The target was a DNA-binding transcriptional regulator of the MarR family.

Target sequence: MTDLPAFDLEGYLPYRFTVIAAELSDGLARQYRDRFGISIAEWRVLVNVGYGESPALRDIERRVRLEKSKVSRAASRLEAKGYLRKEVDAHDRRLLRLTLTEAGAALLARLIPIAEAYQAELVGRLGPEATLLHAALDRLSPRG

Starting binder sequence: SEIRRLLREAFRLASAAGINRVFITGWVRVQQYLDNGRPPALREEARREARRVVEELPDKPYARVFREILKLL

Predicted starting complex, target first:
């Protein structure tokens, strides 16, 4: 035997969080893909545009923590589908601002209840520990 | 329907004035209520969020449209 130390990979939180996040994201992504032809990247962009008050594209890139090219392509597909518009910022021509169209808002009205039902299902599985989980997550990554 | 016409009018006004979080929440909840056939379970949420548009954004041109929507909800 070499002198490798014992390591509990299954208990290693950064690894565990990566696995759980992927599983939870896939659960929502399948519903959006199957019913609306919307990818999870497109969902993340659309909801950030709707609730971010015409954000710059790079603000969305920072928030969603996906590769910049994936975020940019998702925004372009949403624009091509008529759900948002890209406009050069009036005050800084280096910035692209994203604004929601009426069709995009109508799509959000259909997507949000699915996300809400999914969240309710997860909270139901956690039971009273849902509040404790939020508190623990806040200690690791404060909301702000 | 008359509420859908009012929603389209409100969105046109919001696009010109700038779409904010309170507006889009109210708009989405009224749209959701209509899209699901006006179920009683969604009516109160639609009324609550539409009322927030009127109360928090009284100076926006679409606030008048949301007052009309509230009369019909």
């Amino acid at each position: 035997m070499t002198d490798l130390p014992a390591f509990d990979l299954e208990g290693y939180l950064p690894y565990r969080f990566t696995v759980i996040a992927a599983e939870l994201s896939d659960g929502l992504a399948r519903q959006y893909r199957d019913r609306f032809g919307i990818s999870i990247a497109e969902w993340r962009v659309l909801v950030n545009v709707g609730y971010g008050e015409s954000p710059a594209l790079r603000d969305i890139e920072r928030r969603v923590r996906l590769e910049k090219s994936k975020v940019s392509r998702a925004a372009s597909r949403l624009e091509a589908k008529g759900y948002l518009r890209k406009e050069v910022d009036a005050h800084d021509r280096r910035l692209l601002r994203l604004t929601l169209t009426e069709a995009g808002a109508a799509l959000l009205a259909r997507l949000i209840p699915i996300a809400e039902a999914y969240q309710a299902e997860l909270v139901g599985r956690l039971g009273p520990e849902a509040t404790l989980l939020h508190a623990a997550l806040d200690r690791l990554s404060p909301r702000g | 329907s008359e509420i859908r016409r009012l929603l389209r009018e409100a969105f046109r006004l919001a696009s010109a004035a700038g779409i904010n979080r309170v507006f889009i929440t109210g708009w989405v909840r009224v749209q959701q209520y209509l899209d699901n056939g006006r179920p009683p379970a969604l009516r109160e949420e639609a009324r609550r969020e539409a009322r927030r548009v009127v109360e928090e954004l009284p100076d926006k041109p679409y606030a008048r449209v949301f007052r009309e929507i509230l009369k019909l909800l």

All structures and outcomes described here came from comparing computed models, and none was measured.

The first step swapped I to R at position 19, in a binder loop, where isoleucine had only grazed the target's E53 and L100. In predicted binding, the variant was severely impaired, and the starting design remained the running best. Arginine brushed the same residues and T99, while the binder's I24 lost its packing against target L100. The long, charged side chain may have disturbed this neighbouring hydrophobic contact.

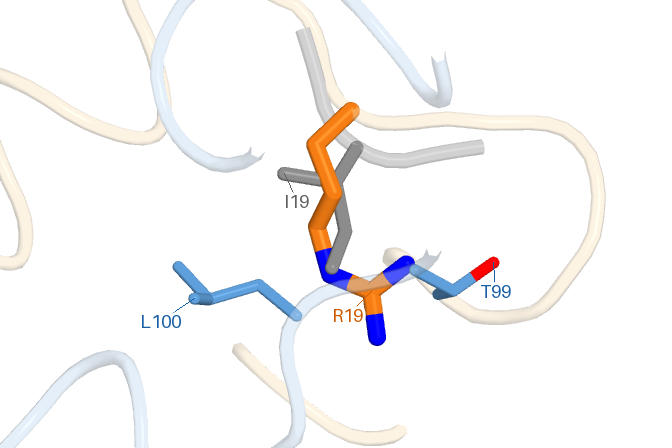
I to R at position 19 beside target T99 and L100, with the old side chain in gray, the new in orange and target residues in blue. In every panel, a dashed line is a polar contact in that particular model; a bond that most other predictions lack is treated as absent in the text.

The next swap was F to Q at position 11, in the binder's first helix, whose ring had rested against target L100, T101, E102 and A105. The outcome for predicted binding was a steep decline. The variant could not be placed on the target with confidence, suggesting that a flexible amide was a poor substitute for the broad nonpolar ring.

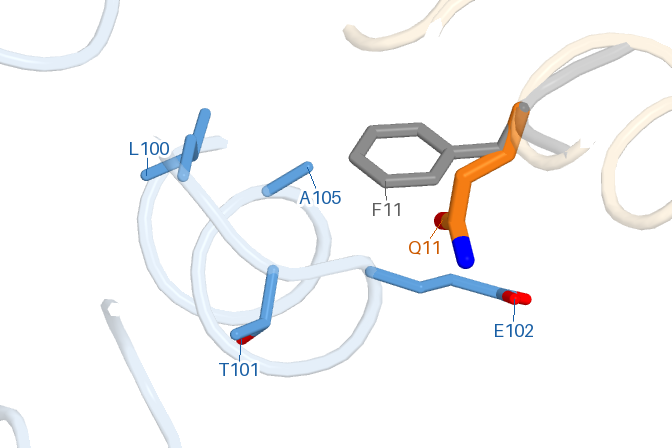
F to Q at position 11, overlaid on the earlier pose, with target L100, T101, E102 and A105.

The same ring, with the same contacts, was replaced in the swap of F to T at position 11. As far as modelled binding went, this was highly detrimental. No reliable arrangement of the complex emerged, and threonine was probably too short to cover the surface that phenylalanine had spanned.

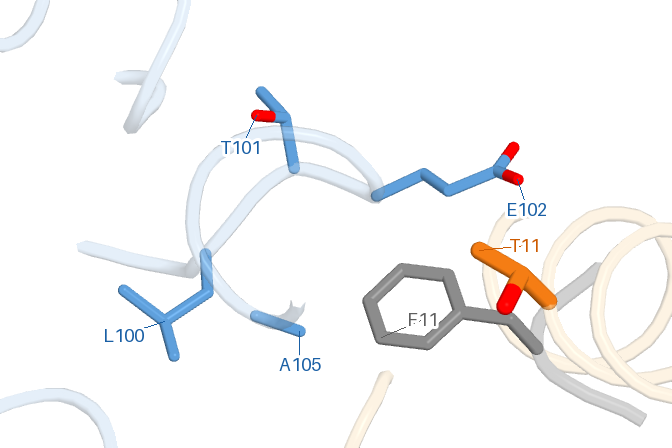
F to T at position 11, with target L100, T101, E102 and A105.

One step combined three swaps in the binder's second helix: R to A at position 21, I to F at position 24 and V to Q at position 28. On the target, the arginine had hydrogen-bonded to Y51 and E53, the isoleucine had touched Y51 and L100, and the valine had met A109. Predicted binding was far down against the running best. The binder's placement became uncertain, and the loss could not be assigned to any one swap.

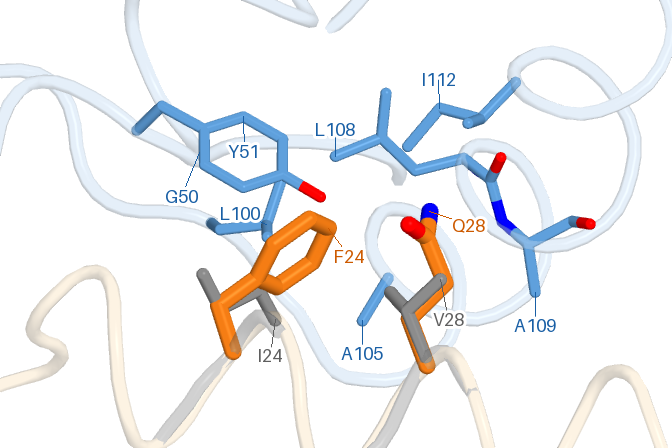
I to F at position 24 and V to Q at position 28, overlaid on the earlier pose, with target residues including Y51, L100 and A109.

Also in the second helix, W to M at position 27 replaced an indole that had lain against target E102, A105 and A106. Binding-wise, the variant was predicted to be greatly impaired. It had no dependable pose, perhaps because methionine, although hydrophobic, lacked the wide, rigid face that tryptophan presented to the target helix.

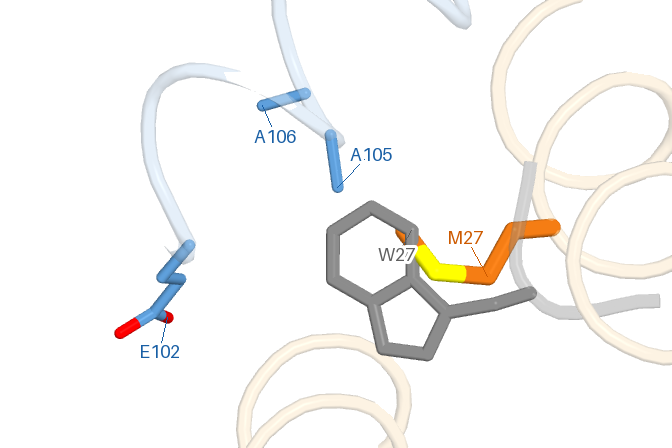
W to M at position 27, with target E102, A105 and A106.

Further along, the binder received Q to T at position 32, where glutamine had leaned on target P113. The computed outcome was an improvement in binding, and this variant became the running best. Threonine kept the proline contact and added a hydrogen bond to the backbone of target A109. Its hydroxyl, held close to the helix, plausibly made that bond at little cost in flexibility.

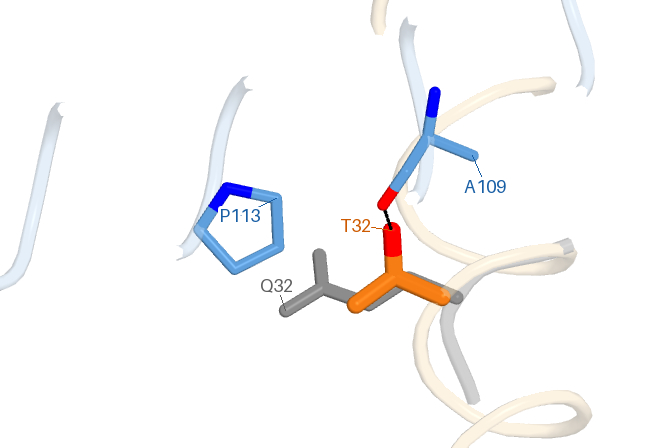
Q to T at position 32, with target A109 and P113.

On that background, F to Y at position 11 added a hydroxyl to the ring that contacted target T101, E102 and A105. For predicted binding, the swap was detrimental, and it was not kept. Tyrosine packed against those residues and L100, and hydrogen-bonded to the backbone of L100 and T101. However, binder I24 lost its packing with target L100, as did binder T32 with target P113, so the new bonds may have come at the expense of fit elsewhere.

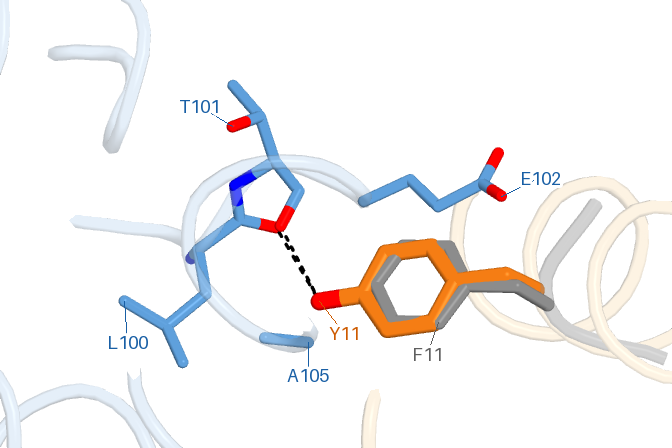
F to Y at position 11, with target L100, T101, E102 and A105.

The following step swapped T to R at position 25, a second-helix site that had scarcely reached target Y51. Modelled binding was down relative to the running best. Arginine did pack against Y51, so the contacts did not explain the decline.

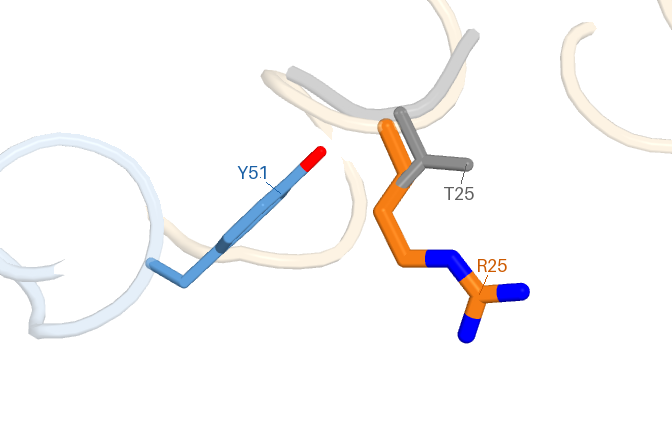
T to R at position 25, with target Y51.

With F to M at position 11, the ring lying on target T101, E102 and A105 gave way to a flexible nonpolar chain. The variant's expected binding was badly impaired. No trustworthy pose was found, which suggested that this site depended on the ring's shape as well as its hydrophobicity.

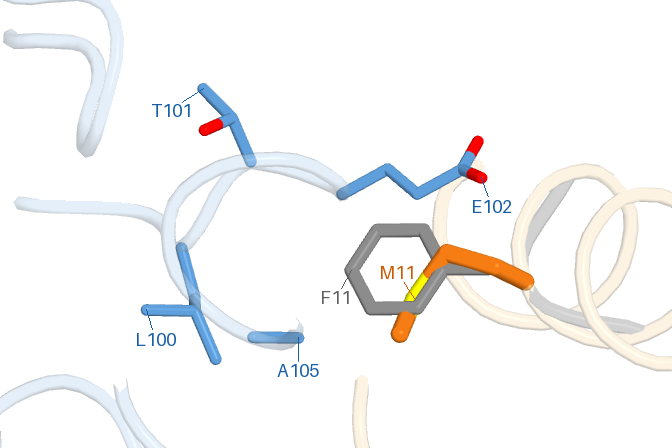
F to M at position 11, overlaid on the earlier pose, with target L100, T101, E102 and A105.

The binder's loop then received N to R at position 20, where asparagine made only glancing contact with target E53. The result was an improvement in predicted binding, and the swap joined T32 in the running best. Arginine formed a salt bridge with E53, probably because it supplied both the reach and the positive charge that asparagine lacked.

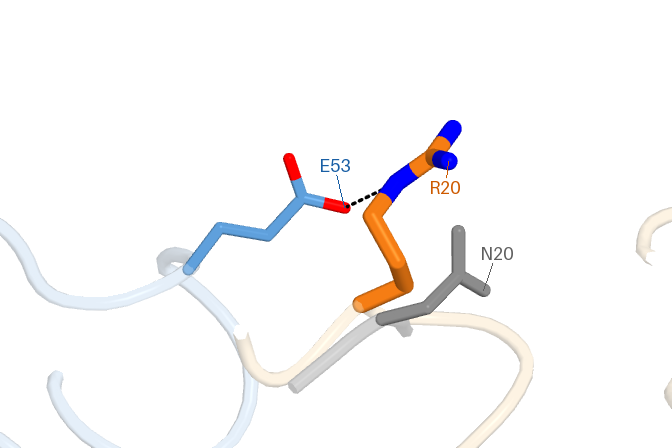
N to R at position 20, with target E53.

Next came I to D at position 24, where the binder had nestled against target Y51 and L100. As far as computed binding went, the swap was strongly detrimental. The complex had no well-defined arrangement, consistent with the cost of stripping water from a carboxylate to set it against largely nonpolar side chains.

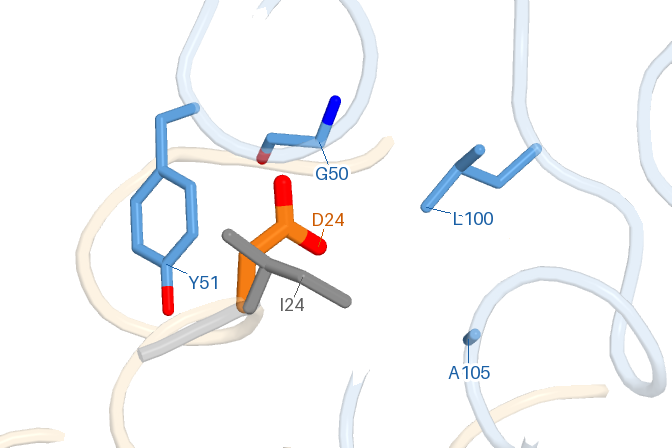
I to D at position 24, with target G50, Y51, L100 and A105.

The swap of V to Y at position 28 enlarged a side chain that had sat on target A109. Predicted binding fell far below that of the running best. Tyrosine contacted target A106, A109 and R110, and the binder shifted. Its R21 gained a salt bridge to target E116 and its I24 reached A109, but the binder-to-target contacts of R8 with E102, R20 with E53 and R21 with the Y51 backbone were lost. The ring was apparently too bulky for the original orientation.

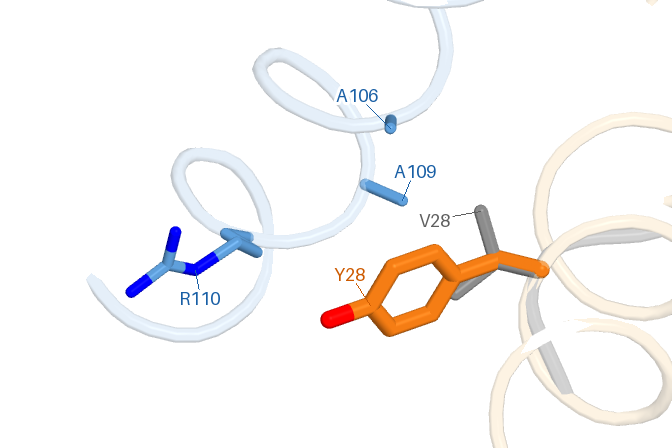
V to Y at position 28, with the old binder overlaid on the new pose beside target A106, A109 and R110.

Three swaps were then made together: R to K at position 21, I to K at position 24 and D to K at position 35. The arginine had engaged target Y51 and E53, the isoleucine had met Y51 and L100, and the aspartate, later in the same helix, had skimmed A109 and R110. In modelled binding, the variant was severely impaired. Its pose was unresolved. A charge at the nonpolar position 24 was a plausible cause, although this step did not isolate it.

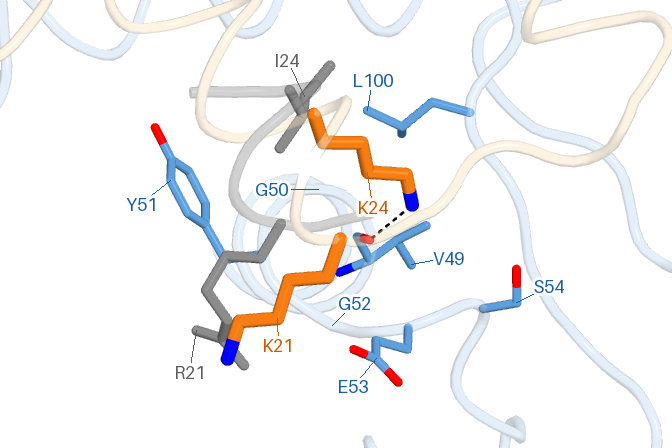
I to K at position 24 and R to K at position 21, with target residues including Y51, E53 and L100.

A single swap followed, R to G at position 21. Arginine had packed against target Y51 and E53, hydrogen-bonded to the Y51 backbone, and bonded to E53 through its own backbone. The predicted outcome for binding was a large decline. Glycine retained only the backbone bond to E53, implying that the side chain's contacts mattered, though glycine may also have loosened the helix.

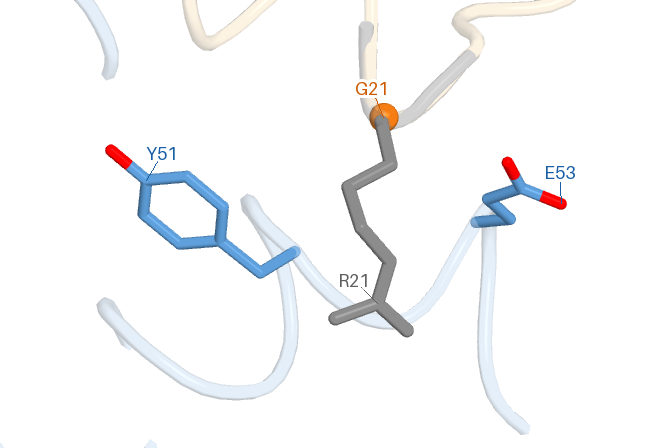
R to G at position 21, with target Y51 and E53.

Another step joined F to A at position 11, V to Y at position 28 and R to K at position 29. The phenylalanine had covered target L100, T101, E102 and A105, the valine had touched A109, and the arginine had formed a salt bridge with E116. For expected binding, the combination was very detrimental. The binder could not be reliably positioned. Earlier steps cast suspicion on the first two swaps, while the effect of lysine remained unknown.

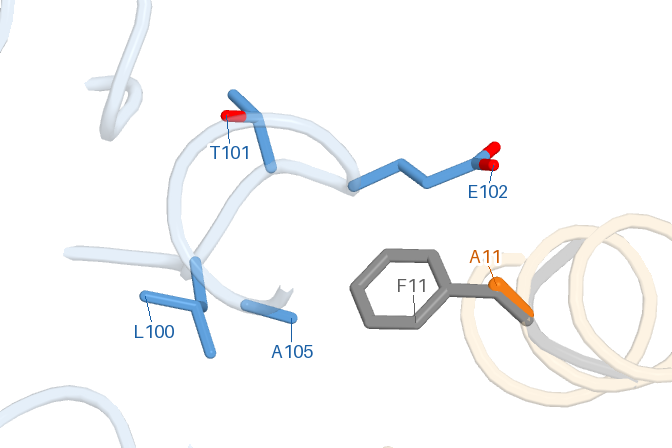
F to A at position 11, overlaid on the earlier pose, with target L100, T101, E102 and A105.

The second helix next received V to I at position 28, Q to K at position 31 and T to I at position 32. Valine and glutamine had rested on target A109, and threonine had hydrogen-bonded to its backbone. Predicted binding was up against the running best, and all three swaps were carried forward. Binder I28 reached target L108, A109 and I112, binder K31 lay against A106 and A109, and binder I32 covered A109 and P113. Broader nonpolar packing seemed to outweigh the lost hydrogen bond, though no swap could be credited alone.

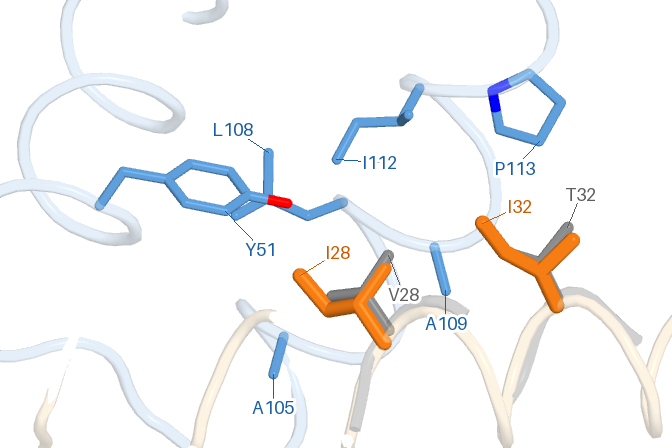
V to I at position 28 and T to I at position 32, with target residues including L108, A109, I112 and P113.

In the first helix, R to Q at position 8 replaced a side chain lying against target E102. Binding-wise, the variant was essentially unchanged in the prediction, and arginine was retained. Glutamine made the same contact, which suggested that positive charge contributed little there.

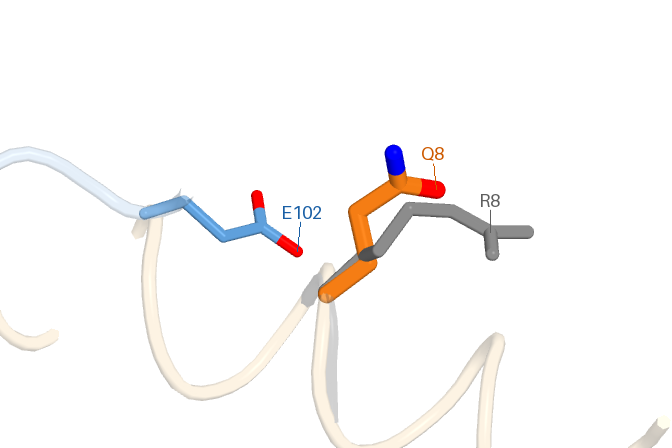
R to Q at position 8, with target E102.

The binder was then given F to Y at position 11, R to Q at position 21 and I to A at position 28. On the target, the phenylalanine had touched T101, E102 and A105, the arginine Y51 and E53, and the isoleucine L108, A109 and I112. The outcome was a sharp decline in computed binding. No convincing pose remained, possibly because several parts of the interface were disturbed at once.

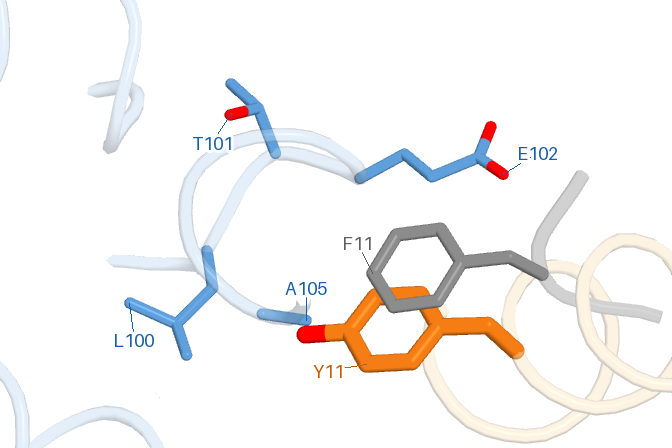
F to Y at position 11, with target L100, T101, E102 and A105.

The swap of I to V at position 28 restored the starting residue where isoleucine had contacted target L108, A109 and I112. As far as predicted binding went, it was about neutral, and the running best kept isoleucine. Valine packed against A109 alone, so the earlier combined gain probably owed more to position 31, position 32 or both.

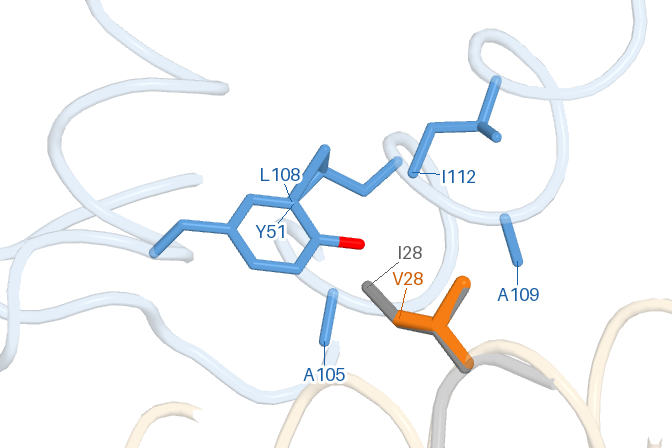
I to V at position 28, with target Y51, A105, L108, A109 and I112.

The best design overall carried N to R at position 20, V to I at position 28, Q to K at position 31 and Q to I at position 32. Its interface was modelled with confidence, and its predicted binding was far better than that of the starting design.

Final binder sequence: SEIRRLLREAFRLASAAGIRRVFITGWIRVKIYLDNGRPPALREEARREARRVVEELPDKPYARVFREILKLL

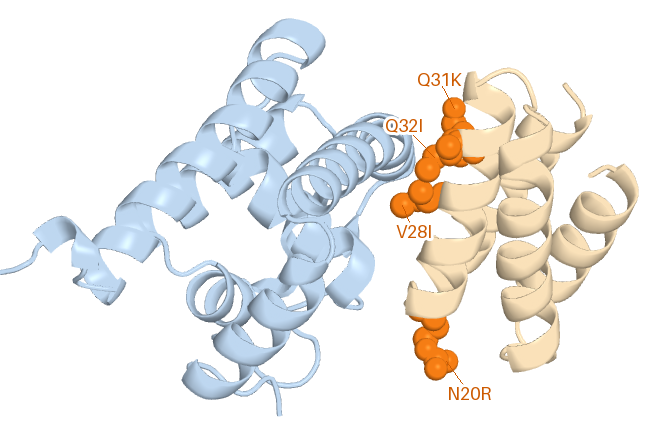
The whole final complex, with the target in pale blue, the binder in pale orange and side chains that differ from the start as orange spheres.

Taken together, the predictions favored a binder with a closely fitted nonpolar centre: phenylalanine at position 11 and tryptophan at 27 against the target surface around E102 and A105, and isoleucine at 24 against target Y51 and L100. Beside this centre they favored arginine at 21, engaging target Y51, and arginine at 20, pairing with target E53. Facing target A109, a compact branched residue, either valine or isoleucine, suited binder position 28. Threonine improved on glutamine at 32, and isoleucine there together with lysine at 31 did better still. Binder position 8 tolerated glutamine, while the salt bridge from binder R29 to target E116 was retained but never tested alone.

The predictions disfavored nonaromatic replacements at binder positions 11 and 27, a negative charge at 24, removal of the side chain at 21, a bulky ring at 28, and arginine at 19 or 25. Even tyrosine at 11, with its added hydrogen bonds, fared worse, suggesting that new contacts were worth having only when the existing fit was preserved.